Side-chain chemistry at an antibody interface with a bacterial stress responsive protein

The target was a bacterial stress responsive protein, or possibly one domain of it, and the binder was an antibody Fv.

Target sequence: MIRHVVFFKFKPESAADRTEVLDQLRALPDKINVIRSFEVGEDVLHSARSWDAVLIAAYDDLQALDIYTRHDDHVEVALKLREICDAVASVDFEY

Starting design: VH: QVQLLESGAVLARPGTSVKISCKASGFSITYERNHWVKQRPGQGLEWIGGNKVKFEETMYDPKFQGRVTITADTSTSTVFMELSSLRSEDTAVYYCARNDIWYIAYWGQGTLVTVSS VL: DIQMTQSPSSLSASVGDRVTITCKASQDIRKWLSWYQQKPEKAPKSLIYYASWRADGVPSRFSGSGSGTDYTLTISSLQPEDFATYYCLQNGYSPYTFGGGTKVEIK

The two are predicted to dock like this:
Amino acid sequence: MIRHVVFFKFKPESAADRTEVLDQLRALPDKINVIRSFEVGEDVLHSARSWDAVLIAAYDDLQALDIYTRHDDHVEVALKLREICDAVASVDFEY
Amino acid sequence: QVQLLESGAVLARPGTSVKISCKASGFSITYERNHWVKQRPGQGLEWIGGNKVKFEETMYDPKFQGRVTITADTSTSTVFMELSSLRSEDTAVYYCARNDIWYIAYWGQGTLVTVSS
Amino acid sequence: DIQMTQSPSSLSASVGDRVTITCKASQDIRKWLSWYQQKPEKAPKSLIYYASWRADGVPSRFSGSGSGTDYTLTISSLQPEDFATYYCLQNGYSPYTFGGGTKVEIK
């Protein structure tokens, strides 16, 4: 299986938009059937090294992840996230 | 530094084959789609085909199906395109290219193939 | 195959002009449209992907728009380095298909 982990760091000026965009992200499992698990969390620690939010998801294999990546509903949300974020980072690993 | 480096120019006779290499550095060739694009002198761009090495998936434009073979050697980070039964209209520059997730982002310098009678 | 009709095929413009190039797809391509710039004897360079998103390092004077079948590349104030040939590419459906190109020449 593939674990897909994505960290988000929001632009300060995007505070009004981020709730709506994160809610759109949370809605993707209802639209994309290759998603096996999908968790969106917001940071509560607020330390110097903390990021602002995380996606933790699972897929059966790399083909399922590729289907998710190119899915039109995902692309729309991913591009909105890139617009409101200063940085995005990810790790994809087998487990 | 991300780079695609193609093999050198080729002079070929009609009816023969040519195989062009595209060596990648700075990233893996396996997950993202690799592409080949043709451009005849003074003409536009034409997509030939592409592959995703990790998925053993290859796609060709029907106009090239049966004459083109796209392969890869992951041990050398190299993608190949072989075009057979060469004709005069195959005289062109051939670009290798590679996706960055959703679009073709990286391009080789182009390989000139000249088919002369 | 999806046909991409790019217009105009060529245009002449001066530095500072606003330039608009269009591509029309023979069917809905769901915003899977990219724009490329090519100078003589050089490889294409990515400008825009997914109809409206600039590739890294592309100046803000380049913008893309459109949905469905109709797409537009705009250069808001033409610069000397922008004289080139521009191509659209649909990458929503195999085979991927380029428009015929638009040559932007200095007046």
């Amino acid at each position: 299986m593939i674990r897909h982990v994505v960290f988000f760091k929001f632009k300060p000026e995007s505070a009004a938009d981020r709730t709506e965009v994160l809610d759109q992200l949370r809605a993707l499992p209802d639209k994309i059937n290759v998603i096996r698990s999908f968790e969106v969390g917001e940071d509560v620690l607020h330390s110097a090294r903390s990021w602002d939010a995380v996606l933790i998801a699972a897929y059966d294999d790399l083909q399922a992840l590729d289907i998710y990546t190119r899915h039109d509903d995902h692309v729309e949300v991913a591009l909105k996230l890139r617009e409101i974020c200063d940085a995005v980072a990810s790790v994809d690993f087998e487990y | 530094q991300v780079q695609l480096l193609e093999s050198g120019a080729v002079l070929a006779r009609p009816g023969t084959s040519v195989k062009i290499s595209c060596k990648a550095s700075g990233f893996s060739i396996t997950y993202e789609r690799n592409h080949w694009v043709k451009q005849r002198p003074g003409q536009g761009l034409e997509w030939i085909g592409g592959n995703k090495v990790k998925f053993e998936e290859t796609m060709y434009d029907p106009k090239f199906q049966g004459r083109v073979t796209i392969t890869a050697d992951t041990s050398t980070s190299t993608v190949f395109m072989e075009l057979s039964s060469l004709r005069s209209e195959d005289t062109a520059v051939y670009y290798c290219a590679r996706n960055d997730i959703w679009y073709i982002a990286y391009w080789g310098q182009g390989t000139l193939v000249t088919v002369s009678s | 195959d999806i046909q991409m009709t790019q217009s105009p095929s060529s245009l002449s413009a001066s530095v500072g002009d606003r330039v608009t190039i269009t591509c029309k797809a023979s069917q809905d391509i769901r915003k899977w449209l990219s724009w490329y710039q090519q100078k003589p004897e050089k490889a294409p360079k990515s400008l825009i992907y997914y109809a409206s998103w600039r590739a890294d390092g592309v100046p803000s004077r380049f913008s893309g728009s459109g949905s469905g079948t109709d797409y537009t590349l705009t250069i808001s104030s033409l610069q000397p380095e922008d004289f080139a040939t521009y191509y659209c590419l649909q990458n929503g459906y195999s085979p991927y298909t380029f428009g015929g190109g638009t040559k932007v020449e200095i007046k």

The site was a helical surface of the target, with hydrophobic L62, V75, A78 and L79 among acidic D66, D72, E76 and E83 and basic R70 and K80. Numbering runs sequentially along each chain rather than following an antibody scheme. Binder residues are labelled heavy or light, and unlabelled residues are the target's. All structures and outcomes were computed from models of the interface, not measured. Each trial was made on the best design so far, called the reference, and compared with it.

Trial 1 was light Y49F/W53Y. Light Y49, in the framework, had grazed L79 and R82, while light W53 in CDR-L2 had rested on L79 and E83. The pair was predicted to be helpful and became the reference. Light F49 settled against L79 and R82, light Y53 kept its predecessor's partners, and the backbone of light R54 gained a hydrogen bond to R82, although light R30 and W32 lost some packing. The rings may have fitted better around L79, but neither replacement could be credited alone.

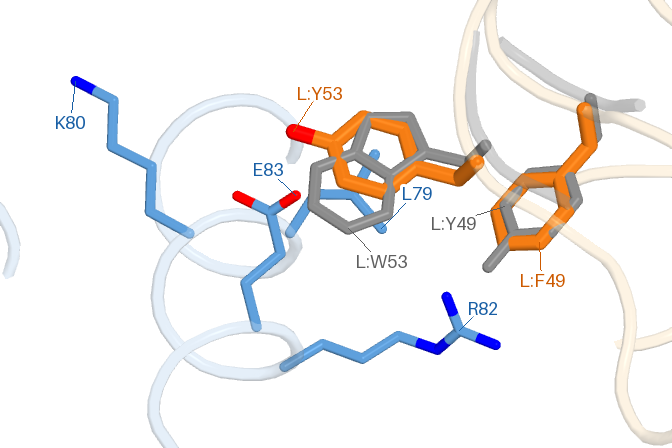
Light Y49F/W53Y near L79, K80, R82 and E83, with old side chains gray, new ones orange and target residues blue. In every panel, a dashed line is a polar contact in that particular model; a bond that most other predictions lack is treated as absent in the text.

Trial 2 made the replacement heavy K54Y in CDR-H2, where the lysine had lain against L62. It outperformed the reference in silico and was carried forward. The tyrosine touched the same leucine, so the gain may have come from removing a charge beside a hydrophobic side chain.

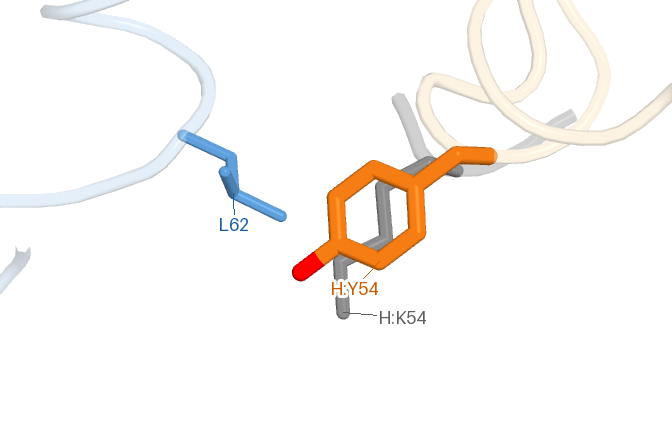
Heavy K54Y beside L62.

In trial 3, light Y50N replaced a CDR-L2 tyrosine that covered V75, E76 and L79 and hydrogen-bonded to E76. This was predicted to weaken binding greatly. Asparagine reached only L79, and light K31 lost its salt bridge to E76. The tyrosine probably both buried hydrophobic surface and held the glutamate in place.

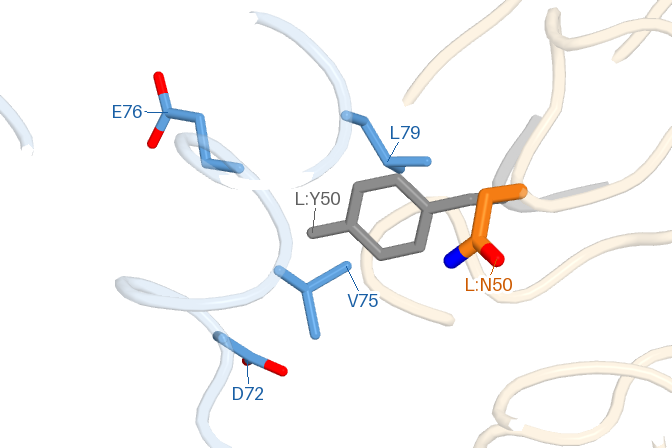
Light Y50N with D72, V75, E76 and L79.

Trial 4, light Y53L, exchanged the ring lying on L79 and E83 for a branched aliphatic side chain. The design ranked far lower. No reliable binding pose emerged, leaving no contacts to interpret, though the tyrosine and earlier tryptophan suggested that a broad aromatic face suited this spot.

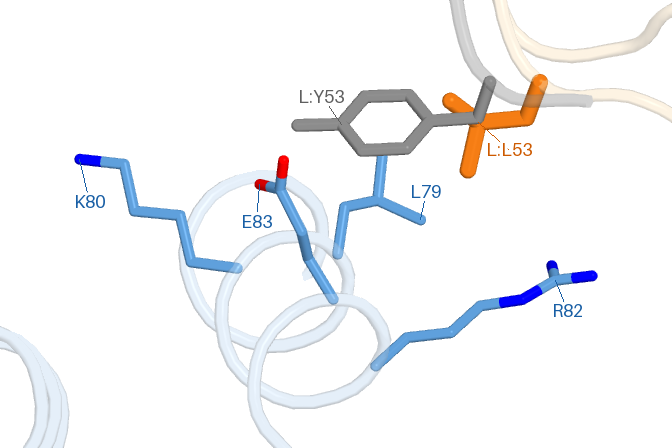
Light Y53L with L79, K80, R82 and E83.

Light R30H, trial 5, altered the CDR-L1 arginine that formed a salt bridge with D72. It was computed to be strongly unfavorable. Histidine made no lasting contact with the target, plausibly because it is shorter and mostly uncharged at neutral pH.

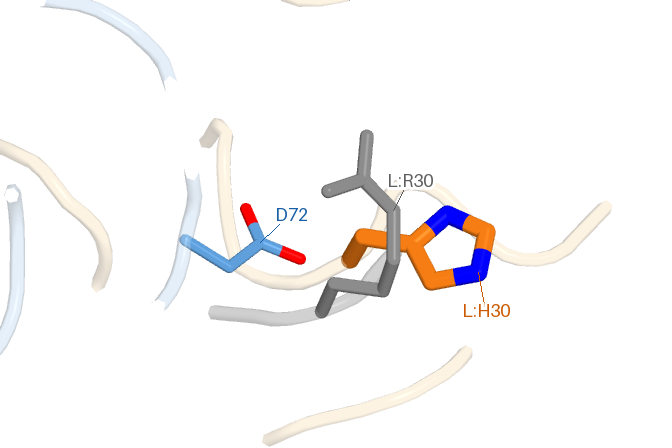
Light R30H near D72.

Trial 6 was heavy K52R. This CDR-H2 lysine had paired with D66 while sitting close to the like charge of R70. The replacement was predicted to be harmless, without improving on the reference, and was not kept. Arginine reproduced both the attraction and the likely repulsion.

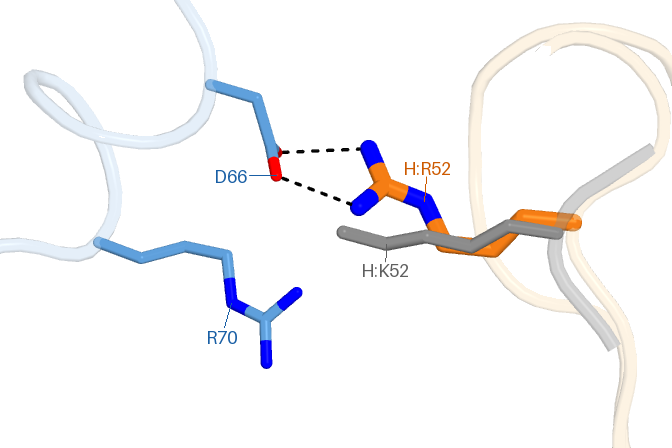
Heavy K52R with D66 and R70.

Trial 7 combined light R30Q/K31Y, at neighbors that had formed salt bridges with D72 and E76 respectively. The pair underperformed badly in silico. The complex could not be modelled with confidence. Removing positive charge opposite an acidic patch was a likely cause, but the cost could not be divided between the replacements.

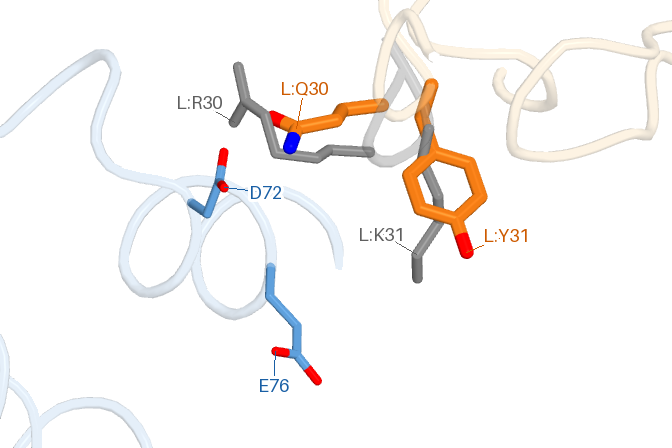
Light R30Q/K31Y with D72 and E76.

In trial 8, heavy K52Q put a neutral amide in place of the lysine that lay near R70 and paired with D66. It was predicted to strengthen binding and became the reference. Glutamine had no stable target contact, but heavy R33 in CDR-H1 now bridged to D66 and leaned on R70. Since lysine and arginine at heavy 52 had performed alike, their shared charge may have crowded a region that heavy R33 served better.

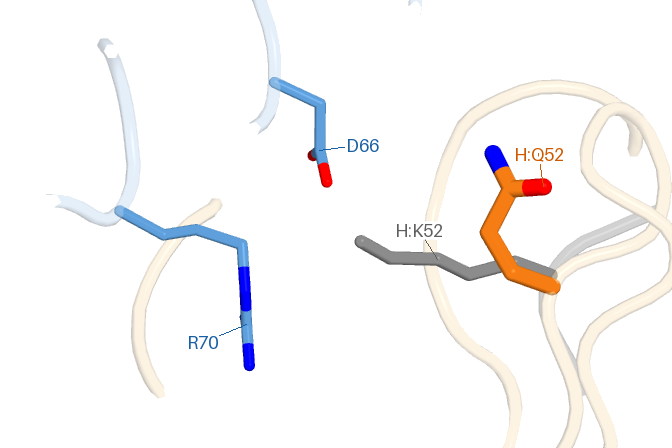
Heavy K52Q with D66 and R70.

Trial 9 was heavy F55W/I101V. Heavy F55 in CDR-H2 had lain across L62, Q63 and D66, and heavy I101 in CDR-H3 had only brushed T69 and R70. The design ranked about level with the reference, which was retained. Tryptophan covered the same residues, and the valine's backbone hydrogen-bonded to R70. Either both replacements mattered little or their effects cancelled.

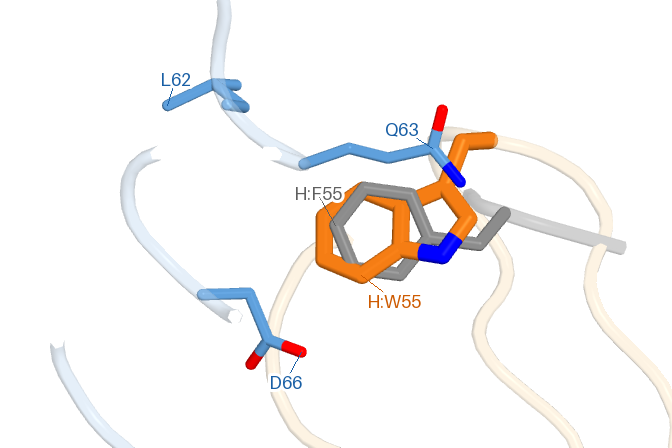
Heavy F55W with L62, Q63 and D66.

Trial 10 tested light W32N in CDR-L1, where tryptophan had hydrogen-bonded to D72 and pressed against V75. This was predicted to be very harmful. Asparagine held no steady contact. Its amide can donate hydrogen bonds, but it presumably lacked the reach and nonpolar surface of the indole.

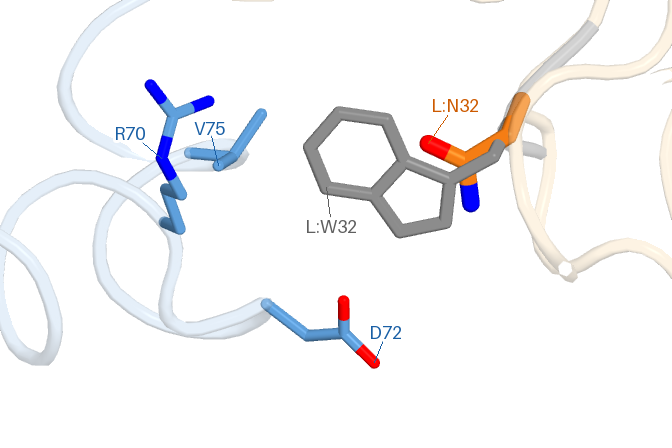
Light W32N with R70, D72 and V75.

Heavy Y54G, trial 11, removed the side chain resting on L62. It was computed to be roughly neutral, and tyrosine stayed. Glycine made no consistent contact, so the ring apparently contributed little. This supported the idea that the gain in trial 2 came largely from losing the lysine.

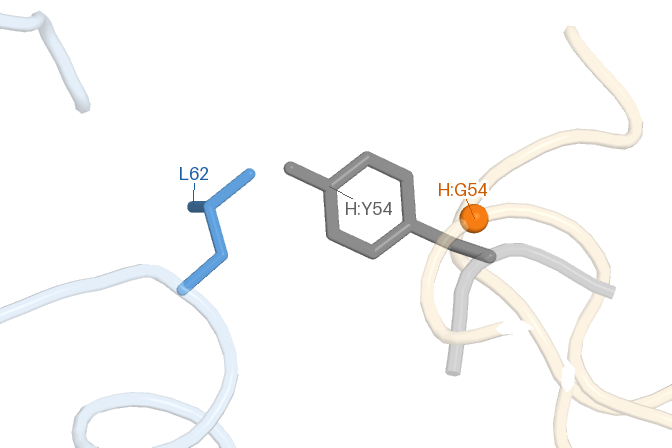
Heavy Y54G beside L62.

Trial 12 joined heavy N99D to light R30K. The CDR-H3 asparagine had been in marginal contact with R70, and the arginine had paired with D72. Together they ranked much lower. The aspartate did not engage the target, the lysine scarcely reached D72, and heavy R33 lost its packing on R70. Positive charge alone may not have sufficed at light 30, although heavy N99D could have shared the blame.

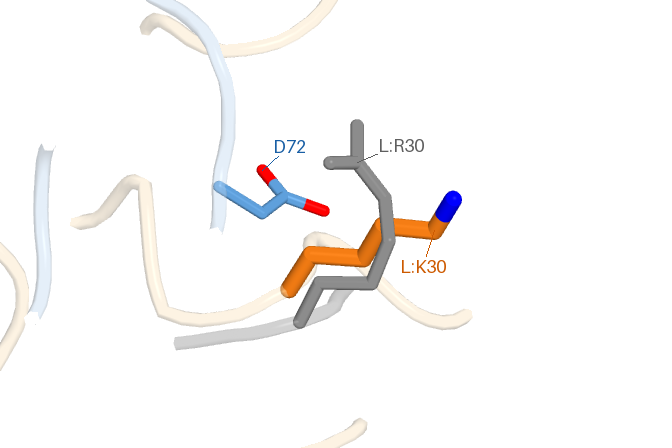
Light R30K near D72.

Trial 13 was heavy W102F with light K31G. The CDR-H3 tryptophan had hydrogen-bonded to the backbone of T69 and nestled against V75, A78 and L79, while the lysine had bridged to E76. The combination was computed to be highly unfavorable. Phenylalanine kept only V75 and L79, glycine lost touch with the target, and light Y50 lost its hydrogen bond to E76. Losses in either chain could have contributed.

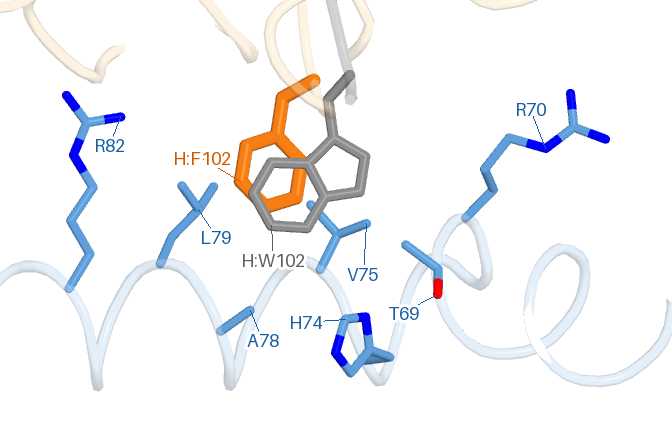
Heavy W102F with T69, V75, A78, L79 and nearby residues.

Trial 14 paired heavy Y54F, at the contact with L62, and light R30L, at the salt bridge with D72. A large weakening of binding was predicted. Phenylalanine still lay on L62, whereas leucine hardly met D72. Given the tolerance of heavy 54 for glycine, the lost salt bridge was the likelier cause.

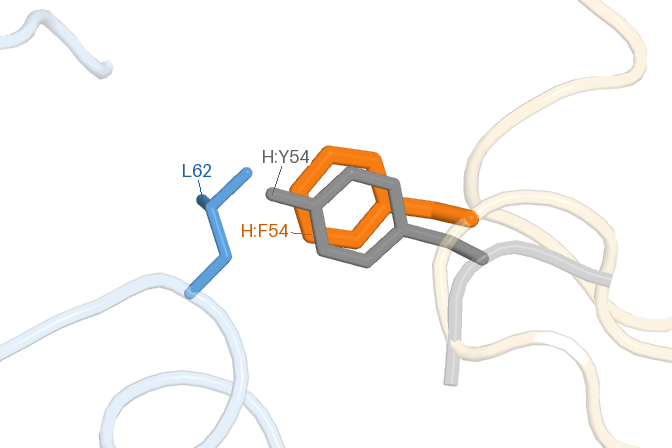
Heavy Y54F beside L62.

In trial 15, heavy F55K replaced the ring spanning L62, Q63 and D66. It underperformed in silico. Lysine gave up that packing for a salt bridge to D66, and heavy Y54 picked up Q63. An exposed ion pair, with an aspartate already served by heavy R33, probably could not repay the lost aromatic cover.

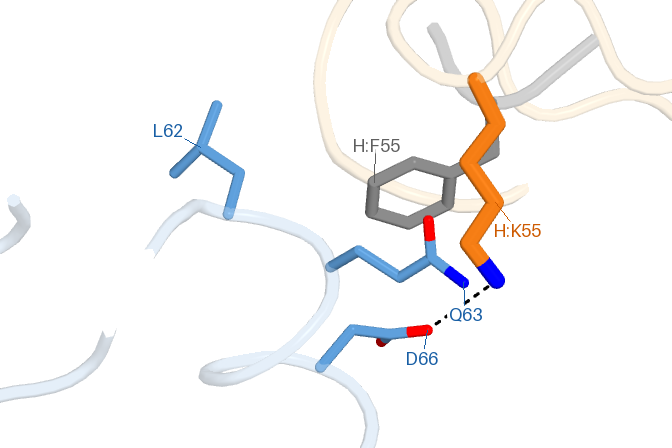
Heavy F55K with L62, Q63 and D66.

Trial 16 made heavy W102F alone, at the tryptophan touching T69, V75, A78 and L79. It was predicted to be harmful, though less so than the pair in trial 13. Phenylalanine, smaller and without a ring NH, again lost A78 and the hydrogen bond to T69. The milder outcome suggested that light K31G had added a cost of its own.

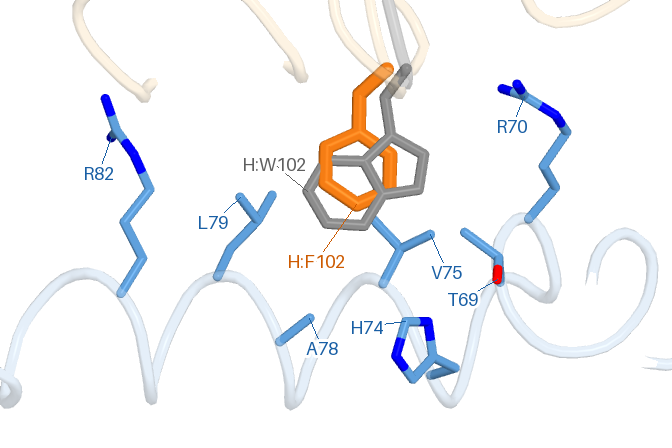
Heavy W102F with T69, V75, A78, L79 and nearby residues.

Trial 17 combined heavy Y54I with light Y50N. The heavy tyrosine had touched L62, and the light one V75, E76 and L79. The design ranked lower. Isoleucine only skimmed L62, asparagine kept just L79, and the salt bridges from heavy R33 to D66 and light K31 to E76 disappeared. Light Y50N probably drove the loss, but the contacts did not explain why it was milder than in trial 3, which had a different reference.

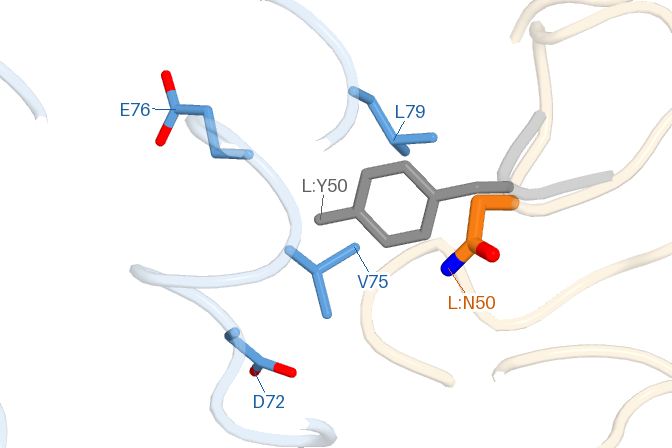
Light Y50N with D72, V75, E76 and L79.

The best design was the one from trial 8, carrying heavy K52Q/K54Y and light Y49F/W53Y. It ranked far higher than the start, and its interface was predicted with confidence.

Final design: VH: QVQLLESGAVLARPGTSVKISCKASGFSITYERNHWVKQRPGQGLEWIGGNQVYFEETMYDPKFQGRVTITADTSTSTVFMELSSLRSEDTAVYYCARNDIWYIAYWGQGTLVTVSS VL: DIQMTQSPSSLSASVGDRVTITCKASQDIRKWLSWYQQKPEKAPKSLIFYASYRADGVPSRFSGSGSGTDYTLTISSLQPEDFATYYCLQNGYSPYTFGGGTKVEIK

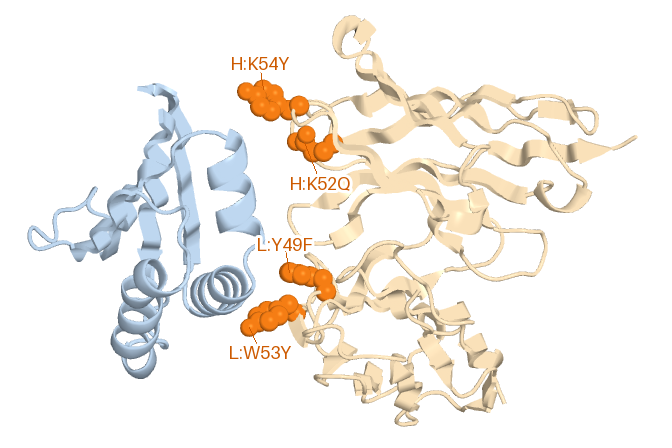
The final complex, with the target pale blue, the binder pale orange and side chains that differ from the start as orange spheres.

Overall, the predictions favored aromatic cover over the hydrophobic patch around V75 and L79. Heavy W102, light W32 and light Y50 each combined that cover with a hydrogen bond, to T69, D72 and E76 respectively, while light F49 and Y53 added rings against L79. The neighboring acids were best met by arginine at light 30 for D72 and, on evidence from paired replacements, lysine at light 31 for E76. Toward L62 and D66, the models favored an aromatic residue at heavy 55 and a neutral one at heavy 52, leaving D66 to heavy R33, while heavy 54 accepted either tyrosine or glycine. The changes to avoid, by these predictions, were swapping the central rings for smaller side chains, removing the CDR-L1 charges, and placing lysine at heavy 52, 54 or 55, even where it offered a salt bridge.